Interviewer: The starting design is a nanobody against a CSD domain-containing protein.

The target sequence is: MDERETGVVKWFNDKKGYGFISRESGEDVFVHYTSIAGEGFRSLAEGERVEFTIKQDHKGQAAVDVRKL

The nanobody sequence is: QGQLVESGGGLVQPGGSLRLSCADAGDSFDSLIMAWYRQAPGKERELVARIVGDGSTTYADFVKGRFTISRDNAKSTLYLQMNSLKPEDTAMYYCARQEPTESGLLTVYWGQGTRVTVSA

Here is the predicted structure of the unmutated complex.
Amino acid sequence: MDERETGVVKWFNDKKGYGFISRESGEDVFVHYTSIAGEGFRSLAEGERVEFTIKQDHKGQAAVDVRKL
Amino acid sequence: QGQLVESGGGLVQPGGSLRLSCADAGDSFDSLIMAWYRQAPGKERELVARIVGDGSTTYADFVKGRFTISRDNAKSTLYLQMNSLKPEDTAMYYCARQEPTESGLLTVYWGQGTRVTVSA
């Protein structure tokens, strides 16, 4: 149902507010800053380990509820 | 939105080169994420290369420096220069426009594909 995956941040562009997370298997998944859990400045760093759920529908796909590990 | 039209595929010998093109008629092309994907018979579609609006690029591990993604924003055209082609590169190659939405999803728009066959 809300299965959590772990991955490693491939890159994140602070100016654009998005990036991609490398998954253990499968294609990199898009992450938008609004989907990063927590308070303060929502950003990710290359190489950072994260936990997330993949949201997908006919309109698109992204990592959601992204938490730094 | 505008239709993505790939071209430049064909039959080439191992070690050869091809240049794929993808035309897109959009007024925000320079801010978009553009990508090439490929799909061999019986396999899943896989990312080959991605380029973002600031020119930053990402390549799949299997590319190993053989392919170069680029774009000409004035012409709204995406390119994939493919060198040192191998039989394993045989696939249908798809242009993709990837749009971040206000809801935080990445929407993907696909072209029809262009076939690349690498065979002796």

How does it sit on the target?

Designer: Every structure and binding effect here is computed rather than measured. Numbering runs sequentially along each chain, without an antibody scheme. The binder's Ile33, Val52, Pro100 and Leu106 cover an aromatic patch on the target's strands, made of Trp11, Tyr18, Phe20 and Phe30. Binder Tyr37 and Arg50 engage target Glu27, while CDR3 runs alongside target Lys59 to Gln61. Each step mutates the template, meaning the best binder so far.

Interviewer: Start with Leu106Met in CDR3. The leucine rests on target Phe20 and Phe30 and shares a backbone hydrogen bond with Gln61. Would the variant bind better or worse than the template?

Designer: Worse, by prediction, so leucine stays. The variant cannot be placed reliably. Perhaps flexible methionine fits the rings less snugly than branched leucine.

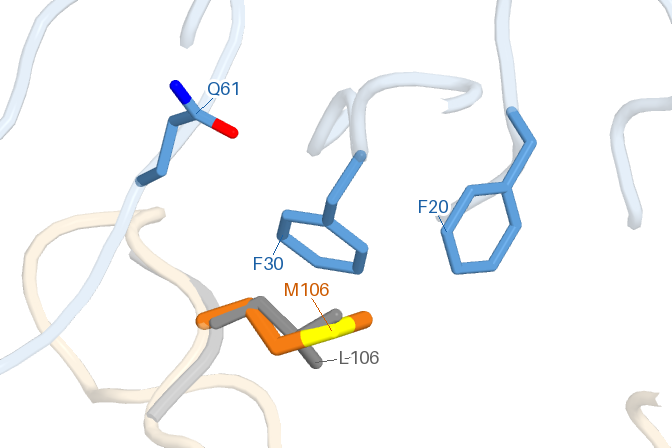
Leu106Met with target Phe20, Phe30 and Gln61, showing the old side chain in gray, the new in orange and target residues in blue. Throughout, dashed lines are the polar contacts of just the one model drawn; the discussion ignores those that don't recur across predictions.

Interviewer: Asp54 in CDR2 hydrogen-bonds to target Asn13. Would Asp54Glu be a gain or a loss?

Designer: Neither is predicted, and the template stands. Glutamate holds no lasting contact, while binder Leu47 now touches target Glu27. The Asn13 bond seems to matter little.

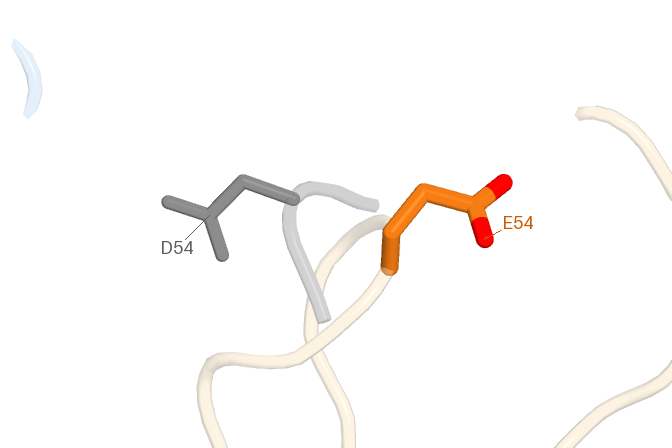
Asp54Glu, with the old binder laid onto the new pose and no target residue close enough to draw.

Interviewer: Ser56 in CDR2 has no regular partner on the target. Which way does binding move with Ser56Arg?

Designer: Upward in the prediction, making this the template. Arginine lies against target Trp11, and binder Leu47 meets target Glu27. The longer side chain probably covers ring surface that serine cannot reach.

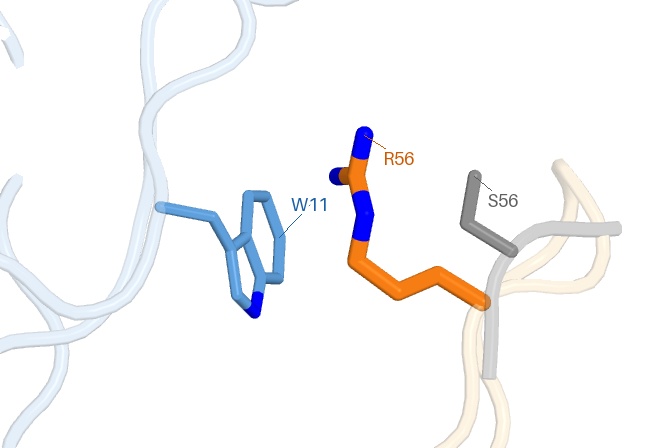
Ser56Arg with target Trp11.

Interviewer: Pro100 in CDR3 sits against target Tyr18 and Phe30. Is Pro100Tyr likely to gain or lose affinity?

Designer: It is expected to lose a great deal, so proline stays. No dependable pose emerges. Tyrosine may crowd the target's rings while removing proline's restraint on the loop.

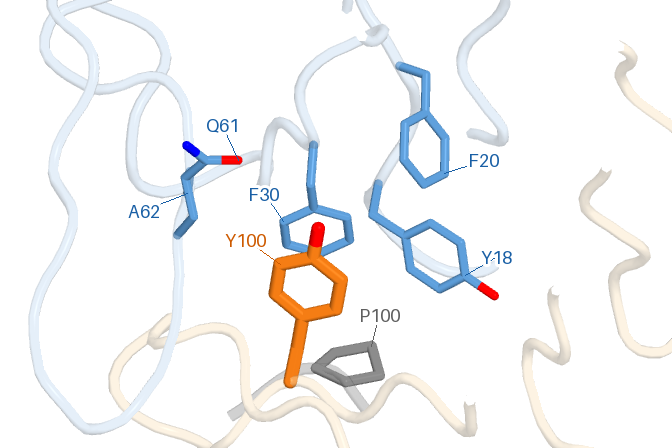
Pro100Tyr laid onto the earlier design's pose, with target Tyr18, Phe20 and Phe30.

Interviewer: Ile33 in CDR1 touches target Tyr18. Would Ile33Leu bind better or worse?

Designer: Far worse, as modelled, and it is dropped. Leucine still meets Tyr18, though binder Thr107 stops leaning on target Lys59. Those contacts hardly explain so large a loss; isoleucine's branching near the backbone may matter.

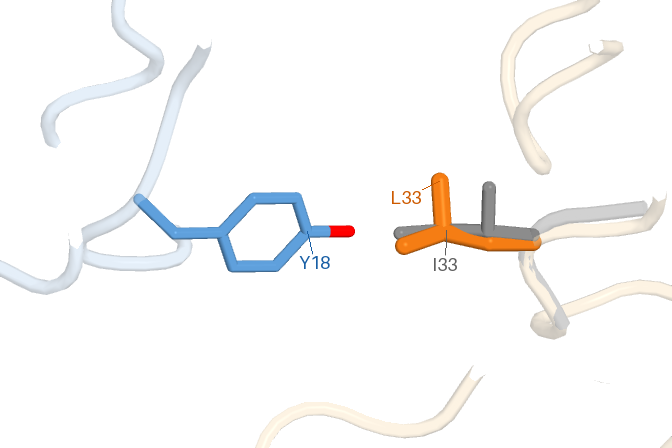
Ile33Leu with target Tyr18.

Interviewer: Leu105 in CDR3 nestles among target Lys55, Gly60, Gln61 and Ala62. Is Leu105Tyr a gain or a loss?

Designer: A predicted loss, so leucine remains. Tyrosine touches target Asp57 and Ala62, but binder Leu106 loses its backbone bond to target Gln61, and binder Thr107 lets go of target Lys59. The larger ring probably displaces this stretch of CDR3.

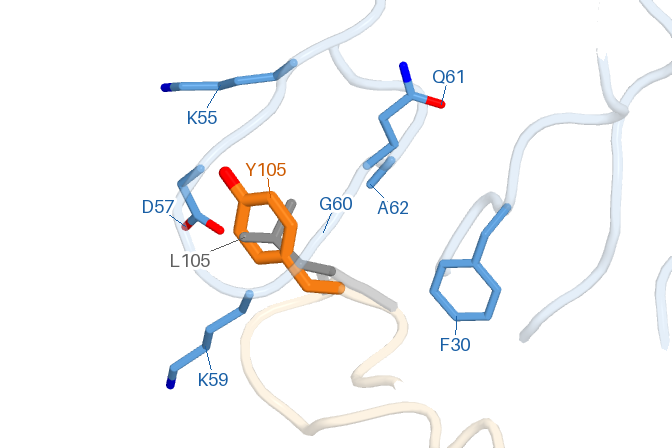
Leu105Tyr with target Lys55, Asp57 and Lys59 to Ala62.

Interviewer: Glu102 in CDR3 makes no consistent target contact. In which direction does Glu102Asp shift binding?

Designer: No shift is predicted, and the template stands. Aspartate also finds no partner, although binder Thr107 no longer rests against target Lys59. This position appears peripheral.

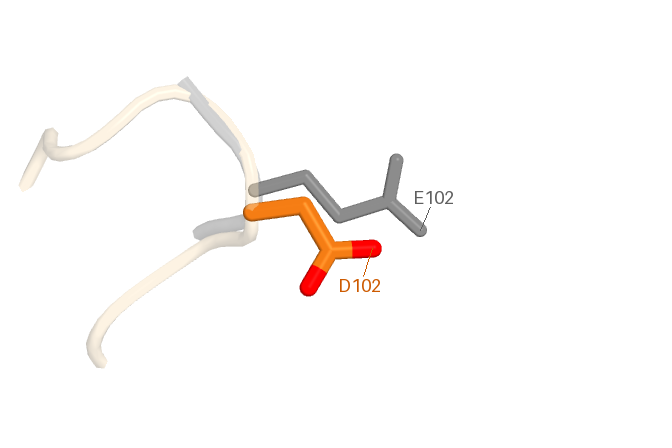
Glu102Asp, with no target residue close enough to draw.

Interviewer: Binder Arg56 lies against target Trp11. Is Arg56Gln likely to gain or lose affinity?

Designer: Predicted affinity holds about level, and arginine is retained. Glutamine reaches Trp11 too, suggesting that covering the ring matters more than positive charge.

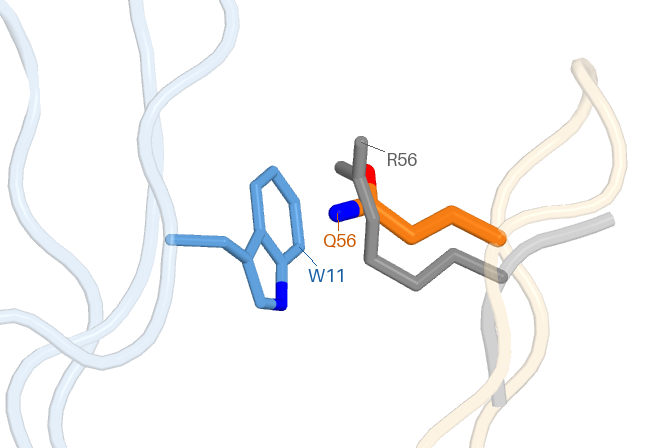
Arg56Gln with target Trp11.

Interviewer: Leu105Ala shortens the side chain touching target Lys55 and Gly60 to Ala62. Better or worse than the template?

Designer: Far worse in the prediction, so it is discarded. Its placement is uncertain, but a methyl group probably leaves much of leucine's space empty.

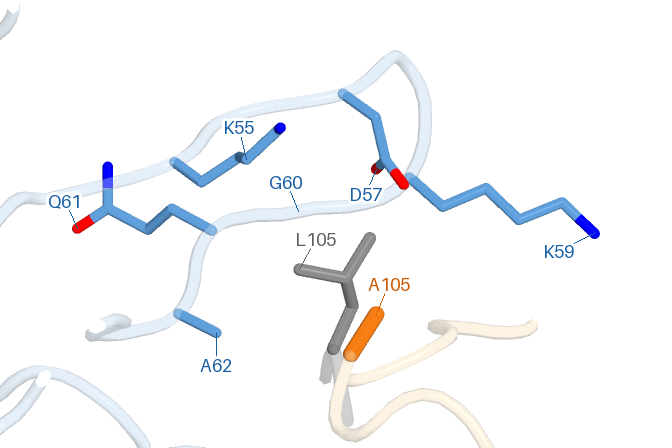
Leu105Ala with target Lys55, Gly60, Gln61 and Ala62.

Interviewer: Arg50 in CDR2 lies on target Phe20 and forms a salt bridge with Glu27. Would Arg50Met be a gain or a loss?

Designer: A large computed loss, with no trustworthy pose, so arginine stays. Methionine offers a long nonpolar chain but cannot pair with Glu27, which may be the problem.

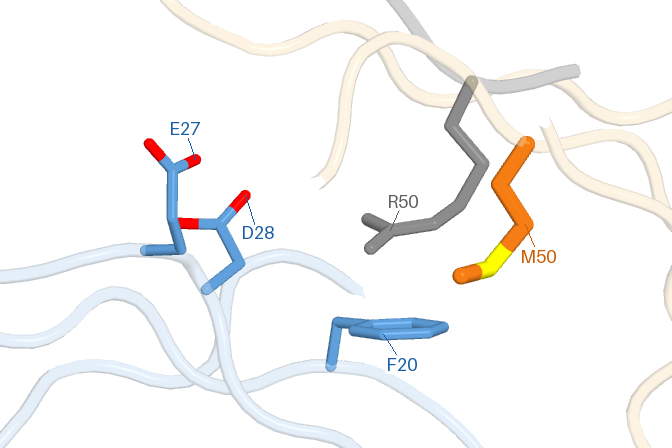
Arg50Met with target Phe20, Glu27 and Asp28.

Interviewer: Arg50Thr replaces that same partner of target Phe20 and Glu27. Which way does binding go?

Designer: Sharply downward, by prediction, leaving the template unchanged. The pose is again unresolved. Both replacements lack positive charge, supporting a role for the salt bridge, though arginine's shape may also count.

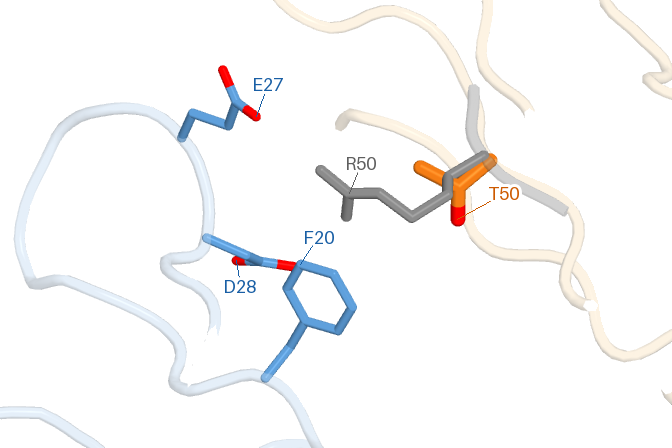
Arg50Thr laid onto the earlier design's pose, with target Phe20, Glu27 and Asp28.

Interviewer: Leu32 in CDR1 has no settled contact with the target. Is Leu32Asp likely to gain or lose affinity?

Designer: It is expected to gain, and becomes the template. Aspartate sits against target Lys16 and Tyr18, forming a salt bridge with the lysine and a hydrogen bond with the tyrosine. Its carboxylate apparently satisfies polar groups that leucine cannot.

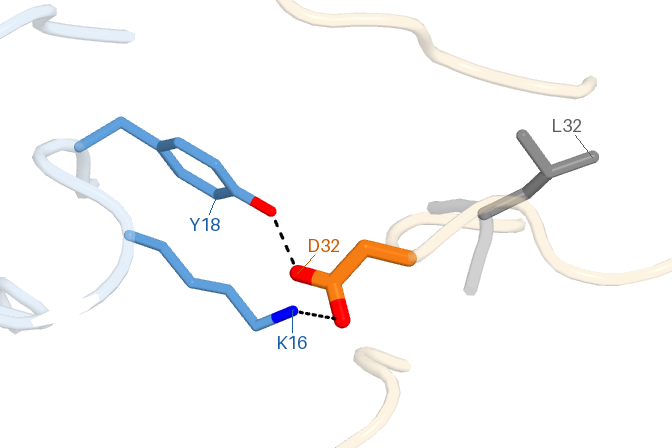
Leu32Asp with target Lys16 and Tyr18.

Interviewer: Asp32Glu lengthens that partner of target Lys16 and Tyr18. Would it bind better or worse?

Designer: About the same, as modelled, so aspartate stays. Glutamate preserves both the salt bridge and the hydrogen bond, suggesting the acidic group matters more than its exact reach.

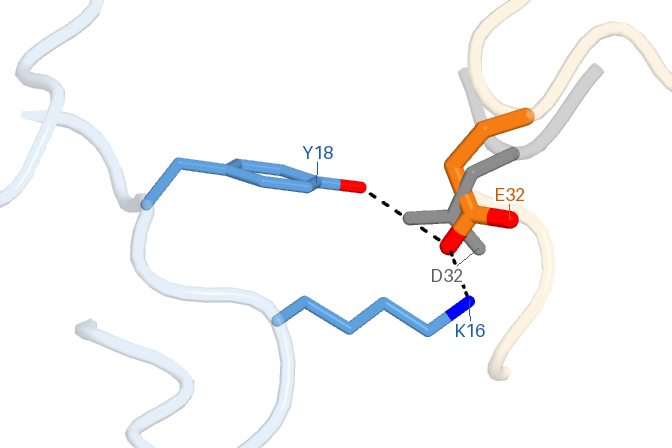
Asp32Glu with target Lys16 and Tyr18.

Interviewer: Binder Ile33 now touches target Tyr18 and Phe20. Is Ile33Ala a gain or a loss?

Designer: A large predicted loss, and isoleucine remains. The variant has no convincing placement. Since leucine also fares badly, this site seems to need isoleucine's shape as well as its bulk.

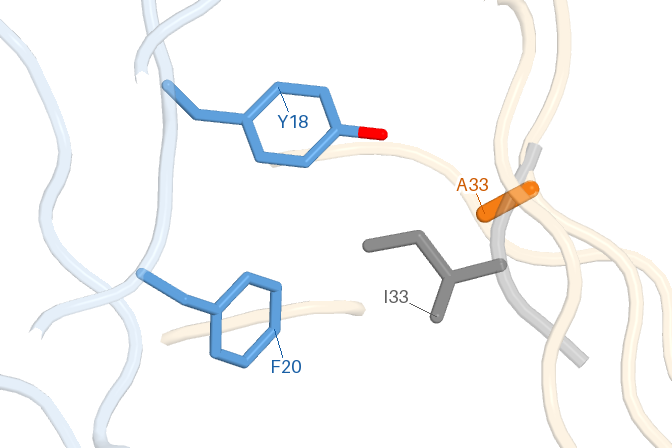
Ile33Ala with target Tyr18 and Phe20.

Interviewer: Consider Asp32Tyr/Leu105Phe. The aspartate bonds with target Lys16 and Tyr18, and the leucine touches target Lys55 and Lys59 to Ala62. Which way does binding move?

Designer: Steeply downward in the prediction, so neither is kept. Tyrosine loses the aspartate's contacts, while phenylalanine retains the leucine's except Ala62. The missing salt bridge, the bulkier ring or both could be responsible.

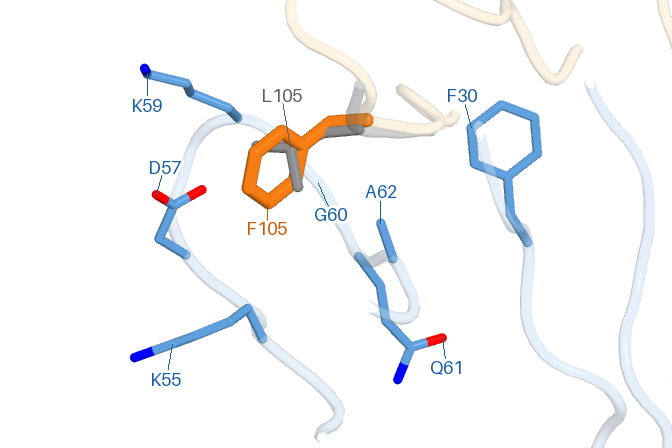
Leu105Phe with target Lys55 and Lys59 to Ala62.

Interviewer: Asp32Leu/Leu105Ser starts from those same contacts. Is it likely to gain or lose affinity?

Designer: It is predicted to lose heavily, and the template stands. Binder Leu32 is disengaged, and serine only grazes target Phe30, Asp57 and Ala62. CDR3 also loses its hydrogen bonds to the target backbone at Lys59 and Gln61. Reversing Leu32Asp presumably costs something, and serine may be too small and polar to seat the loop.

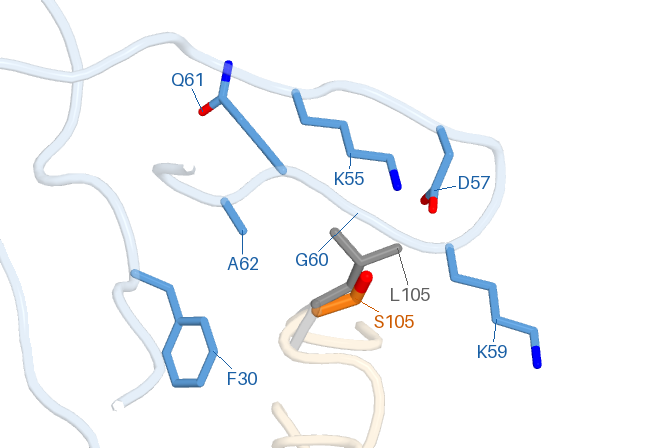
Leu105Ser with target Phe30, Asp57 and Ala62.

Interviewer: Binder Arg56 covers target Trp11, and Thr107 in CDR3 hydrogen-bonds to the backbone of target Lys59. Would Arg56Tyr/Thr107Asp bind better or worse?

Designer: Worse, as computed, so both are dropped. Tyrosine still meets Trp11, and aspartate touches Lys59 without that bond. Binder Val52 picks up target Lys16, while binder Leu105 loses target Lys59. The missing bond may matter, but neither mutation is isolated.

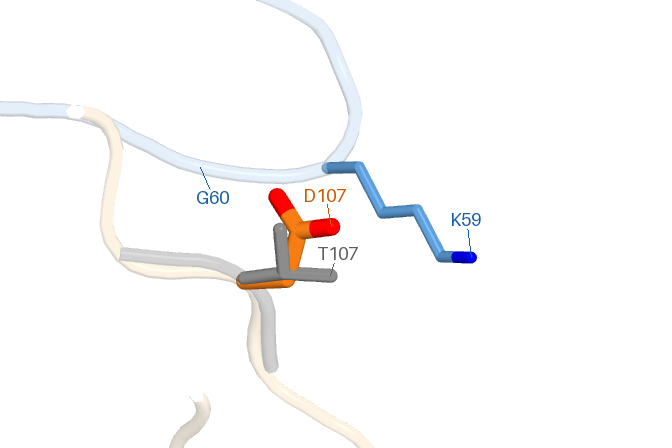
Thr107Asp with target Lys59 and Gly60.

Interviewer: Gly55 in CDR2 has no stable target contact, and binder Thr107 retains its bond to target Lys59. Would Gly55Ser/Thr107Tyr be a gain or a loss?

Designer: A predicted gain, and both enter the template. Serine finds no lasting partner. Tyrosine lies along target Asp57, Lys59 and Gly60, hydrogen-bonding to Asp57. Binder Val108 gains a backbone bond with target Lys59, while binder Leu105 releases target Lys59 and Gly60. The ring may cover this loop better, but serine could contribute indirectly, so the credit belongs to the pair.

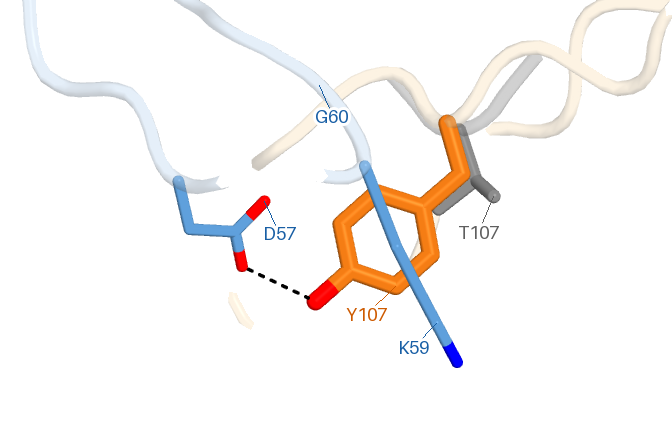
Thr107Tyr with target Asp57, Lys59 and Gly60.

Interviewer: Val108 in CDR3 now has that backbone bond with target Lys59. In which direction does Val108Thr take binding?

Designer: Upward, by prediction, so it is carried forward. Threonine holds no persistent target contact. Binder Leu105 regains target Lys59 and Gly60, while binder Tyr107 loses its bond to target Asp57 and its contact with Gly60. The loop may settle differently, but the contacts do not clearly explain the gain.

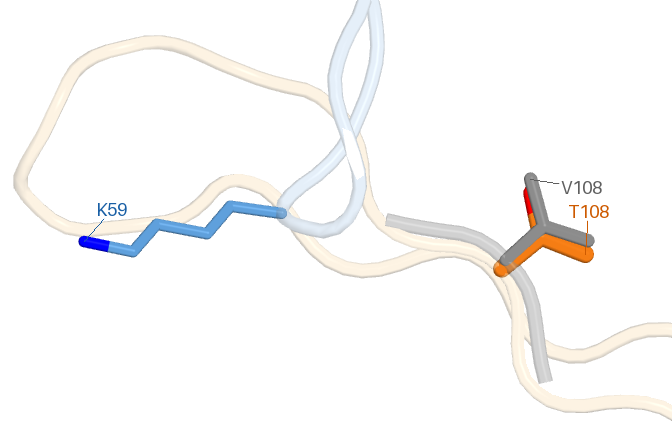
Val108Thr with target Lys59.

Interviewer: Which design is best overall?

Designer: The one carrying Leu32Asp/Gly55Ser/Ser56Arg/Thr107Tyr/Val108Thr. It is predicted to bind far better than the start, with a confidently modelled interface.

Its sequence is: QGQLVESGGGLVQPGGSLRLSCADAGDSFDSDIMAWYRQAPGKERELVARIVGDSRTTYADFVKGRFTISRDNAKSTLYLQMNSLKPEDTAMYYCARQEPTESGLLYTYWGQGTRVTVSA

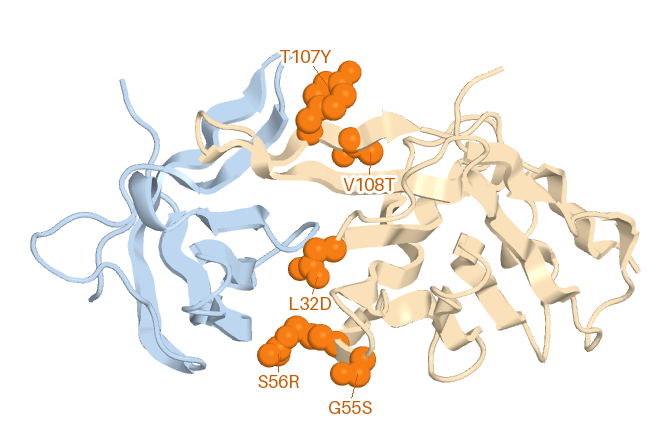
The whole final complex, with the target pale blue, the binder pale orange and side chains that differ from the start as orange spheres.

Interviewer: What does this target want from a binder?

Designer: The predictions favor closely fitted nonpolar side chains: binder Ile33, Pro100 and Leu106 over the aromatic patch, and Leu105 against target Lys55 and Lys59 to Ala62. Around these they favor complementary charges, with binder Arg50 facing target Glu27 and either acidic residue at binder position 32 meeting target Lys16 and Tyr18.

At binder position 56, arginine or glutamine supplies the reach to target Trp11. Binder Tyr107 is favored in the company of Ser55, and Thr108 adds a further predicted gain. Binder positions 54 and 102 tolerate swapping one acid for the other.

The predictions argue against removing the charge at binder positions 32 or 50, shrinking Leu105, or putting aromatic rings at 100 or 105. Even conservative changes over the aromatic patch, such as Ile33Leu and Leu106Met, are expected to weaken binding.